Engineer: The target is a PilT protein domain protein from Thermodesulfobacteriota: MKEDRVFVDTNIWIYGLTESELEADKNKREISLLVLEELLKQQAQIFISIQVVNECHWNLVRKFELPDEKVVKLIHENVIKITNIVSLHLTTYMKANTLRIRYNLSFWDSLIVASALESNCSILYTEDMQDGQVIENRLKIVNPFSGI

The starting design is an 85-residue minibinder: NNKEKIERKIKEAIFEVNSFRFPLKLIKFEIEAIIKVVKKSKDEKLKEEKVKKLKELYEEVDKLEKEREKVKKKLKKLLKKLKKQ

In silico complex, binder last:
């Protein structure tokens, strides 16, 4: 039967993988974990790009002051093993530029959207775009934090 | 300084504890799925294969939970050291 194909943006991973003393971040952590755990339970195909992997690594090393060795292990066990990781190609760059202009997206957001479309995803989970927006009549933007 | 070194080790231990979350969840969801198949199936050979797989998965869960508890124990010791600073 058809399995859901979903793309999960960087902030969802960071909230789920890290601890914060701020109550708002604790709520976002719990929501992020619920989204990810439900996707695993439903056996959805979870997609990310190498951009998402790189951003996760950079955030954990730089902002949370974790050693590279431990970050590599954490990403391997909690991100890489449960996702389909797509590379960025010249075609991704070209599609991103079209989408950037058409939807007035930031460059980095347009790359994520292009990657999700190239992976035939129906949903993109992200904090940074308009919840409920539909891209190219087939990719729905879902901000799981929009009800906070 | 010694306080900063302890605090860094505490942060690392917390992230290490968290790193067991999705591996354990994945295995536990697989266990749940297999139990449903076993309960519904009339195929005794399939049931035997699935029960063998369940044993392997439960052993892996036990191993991972024991590893996580070792890190939690290390974290507790680090918190006591920090309190003494």
């Amino acid at each position: 039967m058809k399995e859901d194909r979903v793309f999960v943006d960087t902030n969802i991973w960071i909230y789920g993988l890290t601890e914060s003393e701020l109550e708002a971040d604790k709520n976002k952590r719990e929501i992020s974990l619920l989204v990810l755990e439900e996707l695993l339970k439903q056996q959805a195909q979870i997609f990310i790009s190498i951009q998402v992997v790189n951003e996760c690594h950079w955030n954990l090393v730089r902002k949370f002051e974790l050693p590279d060795e431990k970050v590599v292990k954490l990403i391997h066990e909690n991100v890489i093993k449960i996702t389909n990781i797509v590379s960025l190609h010249l075609t991704t760059y070209m599609k991103a530029n079209t989408l950037r202009i058409r939807y007035n997206l930031s460059f980095w957001d347009s790359l994520i959207v292009a990657s999700a479309l190239e992976s035939n995803c129906s949903i993109l989970y992200t904090e940074d775009m308009q919840d409920g927006q539909v891209i190219e009549n087939r990719l729905k933007i879902v901000n799981p934090f929009s009800g906070i | 300084n010694n306080k900063e070194k302890i605090e860094r080790k505490i942060k690392e231990a917390i992230f290490e504890v968290n790193s067991f979350r999705f591996p354990l969840k994945l295995i536990k969801f697989e266990i749940e799925a297999i139990i449903k198949v076993v309960k519904k199936s009339k195929d005794e050979k399939l049931k035997e294969e699935k029960v063998k797989k369940l044993k392997e998965l439960y052993e892996e869960v036990d191993k991972l939970e024991k590893e996580r508890e070792k890190v939690k124990k290390k974290l507790k010791k680090l918190l006591k050291k920090l309190k003494k600073q």

What does the site look like?

Analyst: The target offers hydrophobic side chains, including L33, L36, L40, L66, L74 and I82, among charged ones such as E19, E37 and K70. The binder lays its first helix across them, with its F15, F22 and F29 packing into the surface and its E16, R21 and K25 forming salt bridges. Every structure and binding outcome here is computed rather than measured.

Engineer: I'm thinking about R8Q with F22L for the binder. Worth it?

Analyst: Probably, yes. A large gain in binding is predicted, and this becomes the running best. Both swaps are in helix 1. Where R8 only grazes target E65, Q8 hydrogen-bonds to its backbone. L22 keeps the packing against target L33 and L36 but gives up the phenylalanine's contacts with N78 and I82. Binder R21 gains a salt bridge to target E30, while binder K25 loses one to E37. The smaller leucine may let the helix settle better, but the trial doesn't separate the swaps.

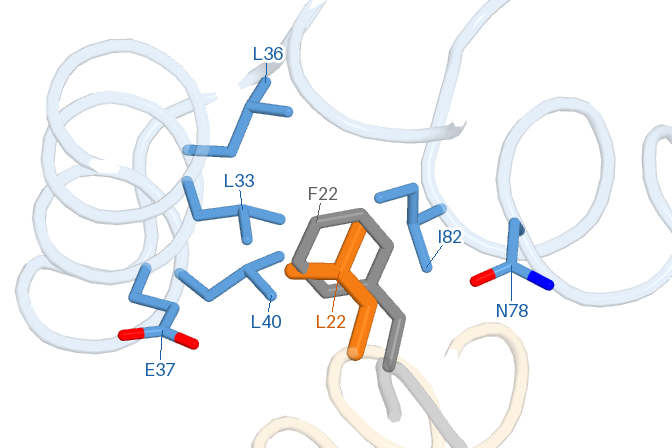
F22L, with the old side chain gray, the new one orange, and target L33, L36, E37, L40, N78 and I82 blue. The close-ups each come from a single predicted structure, whose polar contacts are dashed; the text follows the consensus of the predictions, so the two can differ.

Engineer: What are N18G and S19G likely to do to binding?

Analyst: Likely diminish it, by the prediction, so neither is kept. Binder position 18 loses its hydrogen bond to target E19, while position 19 retains its backbone bond to target N78. New salt bridges from binder E16 and K72 to target K70 and E19 apparently don't compensate. Glycine favors a flexible backbone, so two in a row may weaken helix 1.

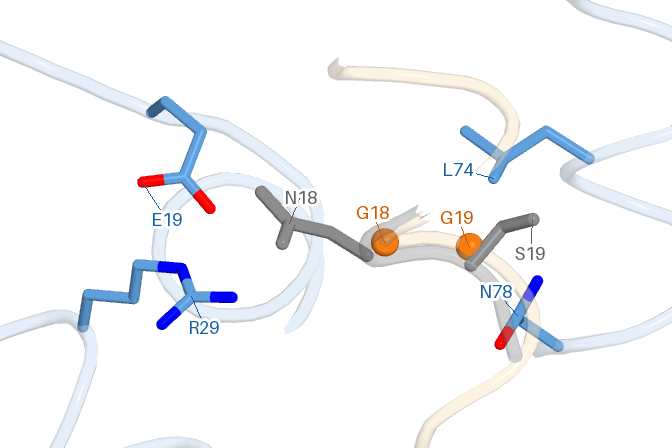
N18G and S19G beside target E19, R29, L74 and N78.

Engineer: Does the variant with K5R and A33Y bind less well than the running best?

Analyst: No, it is predicted to bind about as well, and the running best stands. Neither lysine nor arginine at binder position 5 holds a target contact. Farther along helix 1, Y33 rests against target Q43, which alanine hardly reaches, but the added packing brings no evident benefit here.

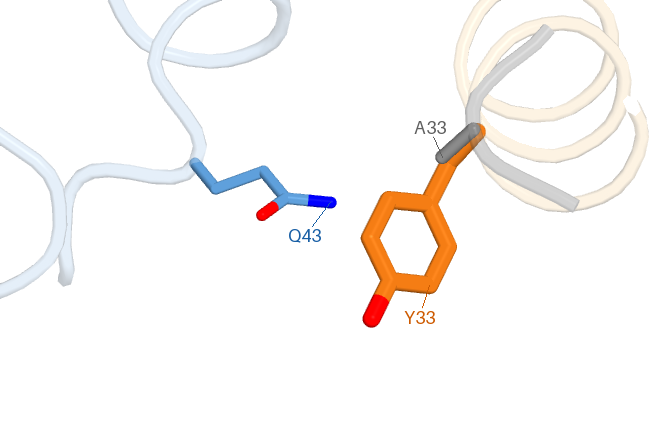
A33Y beside target Q43.

Engineer: Characterise the effect of S19G with L54I on binding.

Analyst: Neutral: predicted binding is essentially unaltered, and neither swap is carried forward. G19 keeps the hydrogen bond to target N78, which needs only the binder's backbone. Position 54, in helix 2, has no lasting target contact either way. Binder F15 loses its packing against target T18 and F64 at no apparent cost. So one glycine at 19 seems tolerable while its neighbor remains asparagine.

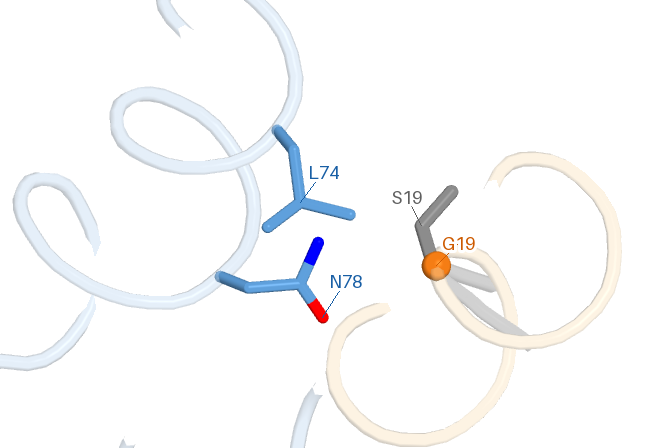
S19G beside target L74 and N78.

Engineer: Should L22M with F29E be considered a gain-of-binding variant?

Analyst: No, a large loss is predicted, and it is dropped. In the running best, L22 lies against target L33 and L36, and F29 against target L40 and K41. The variant has no reliable placement, so its contacts are unknown. Putting a charge where a ring covers a leucine is plausibly costly, though the more flexible methionine could contribute too.

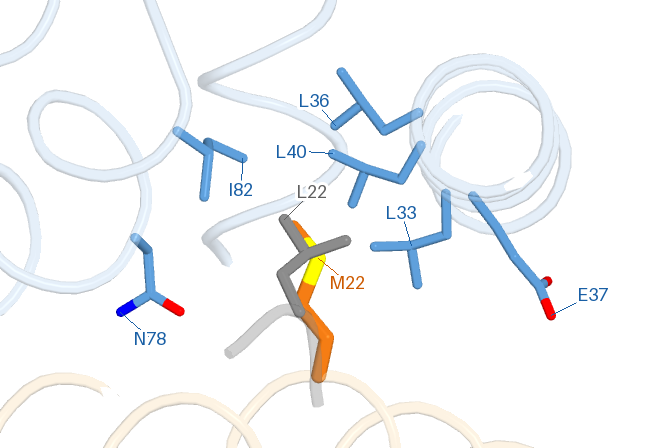
L22M beside target L33, L36, E37, L40, N78 and I82.

Engineer: How about F15H, N18G and K63R together? Worth it?

Analyst: Probably, yes. A gain is predicted, and all three enter the running best. F15 packs against target T18, F64, L66 and L74. H15 keeps T18 and L66, adds target E19 and hydrogen-bonds to its backbone, so a polar ring may suit this loop. G18 gives up the asparagine's bond to E19 and only brushes the target. In helix 2, position 63 stays out of steady contact, while binder E67 gains a salt bridge to target K73. No single swap can take the credit.

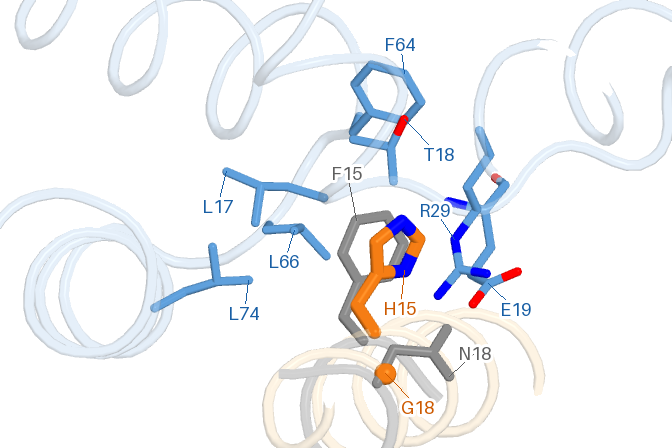
F15H and N18G beside target T18, E19, R29, F64, L66 and L74.

Engineer: What are K5R and Y58K likely to do?

Analyst: Likely nothing, as modelled, so the running best is unchanged. Neither position 5 in helix 1 nor 58 in helix 2 engages the target before or after. The bridge from binder E67 to target K73 disappears, which suggests it contributes little.

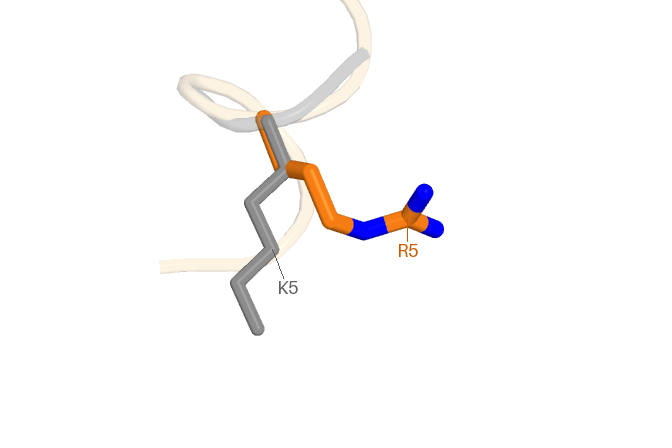
K5R, with no target residue near enough to draw.

Engineer: Does the variant with I14T, F29S and A33Y bind less well than the running best?

Analyst: Yes, far less well in the prediction, and it is set aside. Beforehand, I14 meets target E19, F29 spans target E37, L40 and K41, and A33 just reaches target Q43. Afterward, the binder can't be placed with confidence. A small polar serine cannot cover the surface a phenyl ring does, so I suspect F29S, although it isn't isolated.

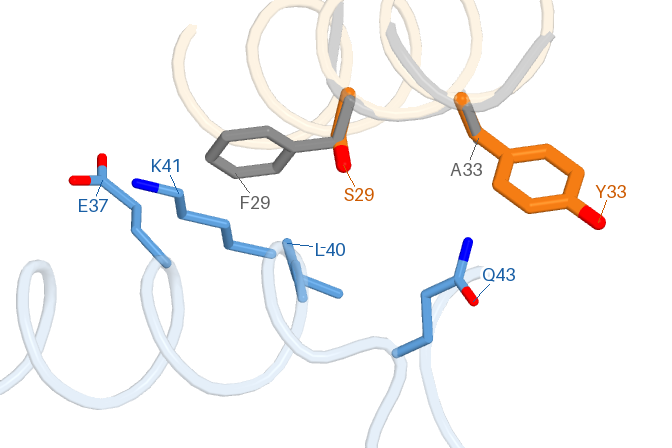
F29S and A33Y, laid onto the earlier design's pose, beside target E37, L40, K41 and Q43.

Engineer: Characterise the effect of H15A with P23F.

Analyst: Unfavourable: predicted binding suffers greatly, and both are discarded. Alanine removes the ring that sits against target T18, E19 and L66, along with its hydrogen bond. Phenylalanine puts bulk where the compact P23 meets target E77 and N78. Lost contact, crowding or a changed helix shape could each be responsible, but there is no dependable bound structure to decide from.

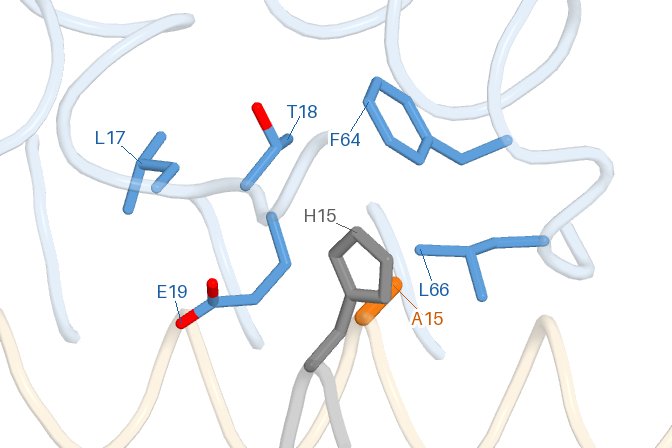
H15A beside target L17, T18, E19, F64 and L66.

Engineer: Should L26A with F29S count as a gain-of-binding variant?

Analyst: No, it is expected to lose binding heavily, so the running best stays. Binder L26 covers target L40 and I82, and binder F29, one turn along, covers E37, L40 and K41. With both shortened, no convincing arrangement emerges, perhaps because too little hydrophobic surface remains over L40. Once again, replacing F29 accompanies a large predicted loss.

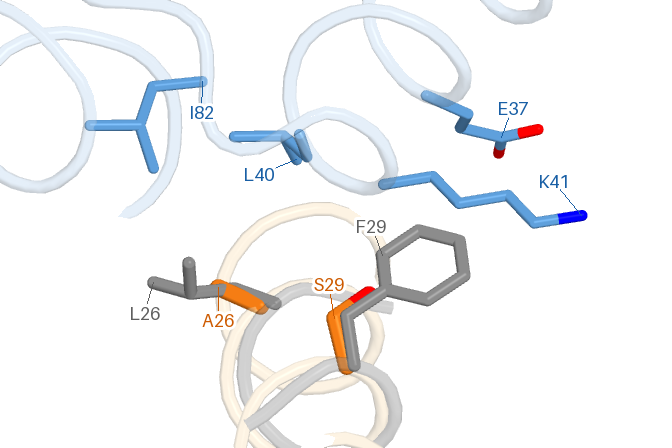
L26A and F29S, laid onto the earlier design's pose, beside target E37, L40, K41 and I82.

Engineer: I'm thinking about S19L with L22M. Worth it?

Analyst: Probably not; binding is predicted to fall sharply, and neither is kept. S19 sits against target L74 with its backbone bonded to N78, while L22 contacts target L33 and L36. The variant's placement is uncertain. Since glycine is tolerated at 19, leucine may be too large for that close approach. However, L22M now appears in two poor trials and remains a suspect.

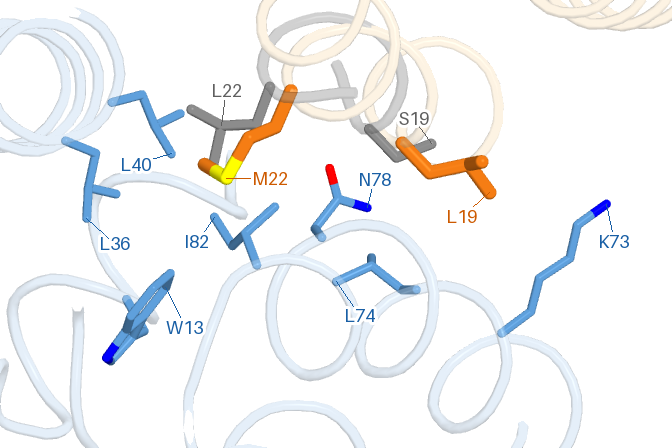
S19L and L22M beside target W13, L36, L40, K73, L74, N78 and I82.

Engineer: What are L26A and A33Y likely to do to binding?

Analyst: Likely enhance it, according to the prediction, and both join the running best. A26 still touches target L40 but lets go of I82, and Y33 turns a glancing contact with target Q43 into packing. A33Y looks neutral alongside K5R, so the benefit may come from the smaller residue at 26 or from the pairing; the contacts don't settle it. This also points toward F29S as the trouble in its trial with L26A.

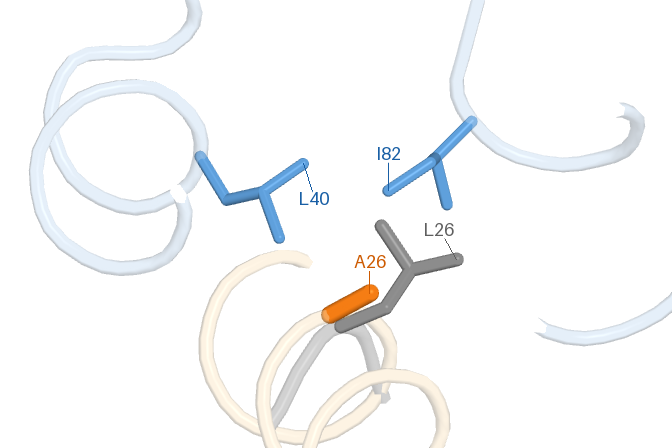
L26A beside target L40 and I82.

Engineer: Does the variant with I6L, I14T and H15F bind less well than the running best?

Analyst: No, about as well in the model, and it isn't adopted. Binder position 6 has no stable contact either way, and T14 meets target E19 as isoleucine does. F15 loses the histidine's hydrogen bond to E19 but adds packing against target F64, possibly an even trade. Either ring seems acceptable, which cautions against crediting histidine alone for the earlier gain.

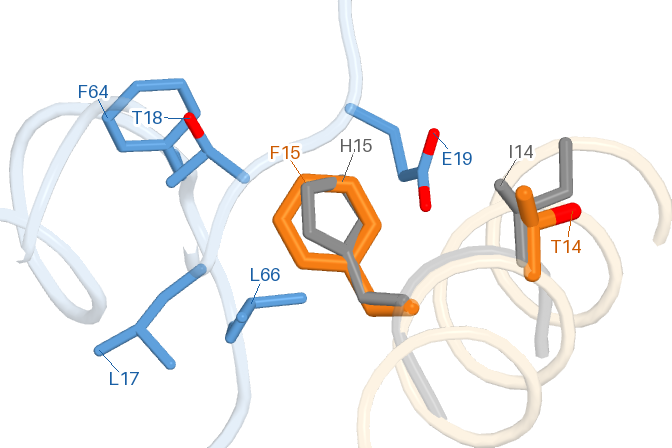
H15F and I14T beside target L17, T18, E19, F64 and L66.

Engineer: Characterise the effect of E12V, R21H and A26E.

Analyst: Strongly unfavourable: computed binding suffers badly, and none is retained. In the running best, E12 rests on target P67 and pairs with K70, while R21 lies over target L33 and bridges to E30 and E37. Valine has no charge, and histidine is short and mostly neutral. A26E also brings a charge up to target L40. Any of these could hurt, and the variant yields no trustworthy pose to distinguish them.

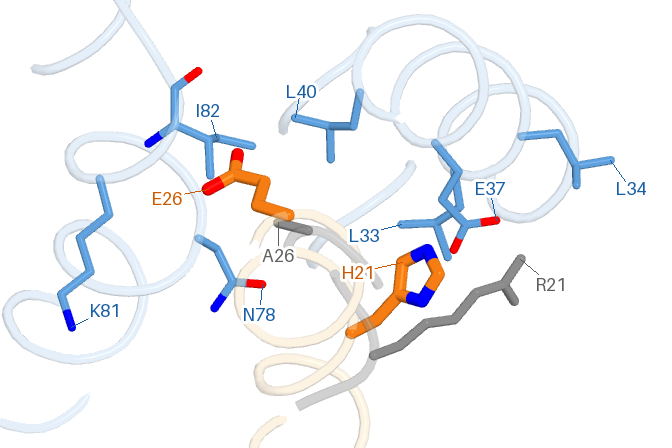
R21H and A26E, laid onto the earlier design's pose, beside target L33, E37, L40, K81 and I82.

Engineer: Should E12G, R21K and F29V be considered a gain-of-binding combination?

Analyst: No, a large loss is predicted, so the running best holds. Glycine removes the acid that pairs with target K70. Lysine keeps the charge at 21 but lacks the broad arginine head that reaches both target E30 and E37. Valine is hydrophobic but offers target L40 and K41 less surface than F29. These are only candidate causes, since the variant's position on the target is unresolved.

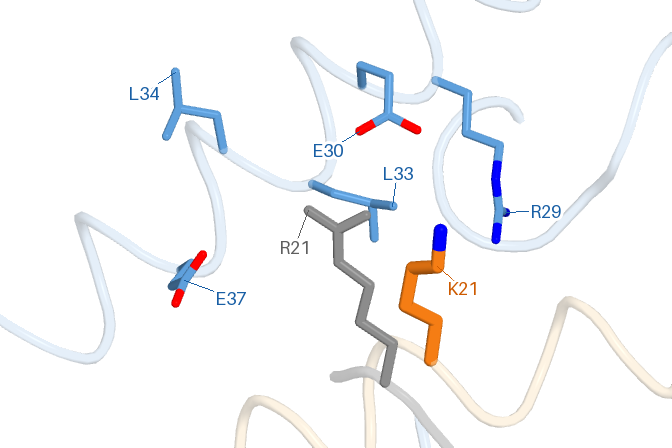
R21K beside target R29, E30, L33, L34 and E37.

Engineer: What about E12V, I14D and R21M? Worth it?

Analyst: Probably not; binding is predicted to fall steeply, and the swaps are left behind. V12 packs against target P67 and K70 without the salt bridge. M21 keeps target L33 but loses the bridges to E30 and E37. D14 replaces packing on target E19 with a nearby like charge. Binder K25 regains its bridge to target E37, but binder R63 comes near the similarly positive target K81. With much of the packing preserved, poorer charge matching is the likely explanation.

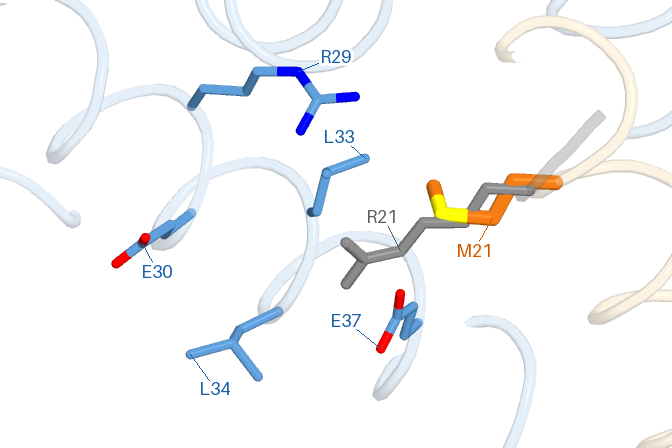
R21M beside target R29, E30, L33, L34 and E37.

Engineer: Which design comes out best overall?

Analyst: The one carrying R8Q, F15H, N18G, F22L, L26A, A33Y and K63R. It has a confidently modelled interface and is predicted to bind far better than the start. Its sequence is: NNKEKIEQKIKEAIHEVGSFRLPLKAIKFEIEYIIKVVKKSKDEKLKEEKVKKLKELYEEVDRLEKEREKVKKKLKKLLKKLKKQ

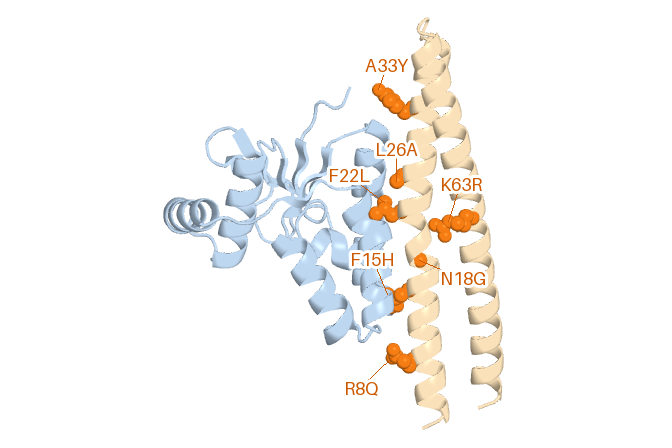
The final complex, with the target pale blue, the binder pale orange, and side chains that differ from the start as orange spheres.

Engineer: So what does this target want from a binder?

Analyst: The predictions favor one helix combining hydrophobic packing with matched charges, though grouped swaps make each position's role an inference. Binder L22, A26 and F29 gather around target L40, with L22 also reaching L36 and I82 in the final model. Leucine is favored at 22, alanine suffices at 26, and the large ring at 29 is worth keeping. Binder E12 answers target K70, and binder R21 answers target E30 and E37.

Along the target's loops, binder Q8 supplies a hydrogen bond, either histidine or phenylalanine serves at 15, and Y33 adds packing at Q43. Compact residues are favored at binder 19 and 23, close to target N78. The predictions argue against shrinking 29, placing acids at 14, 26 or 29, removing the charges at 12 and 21, and pairing glycines at 18 and 19.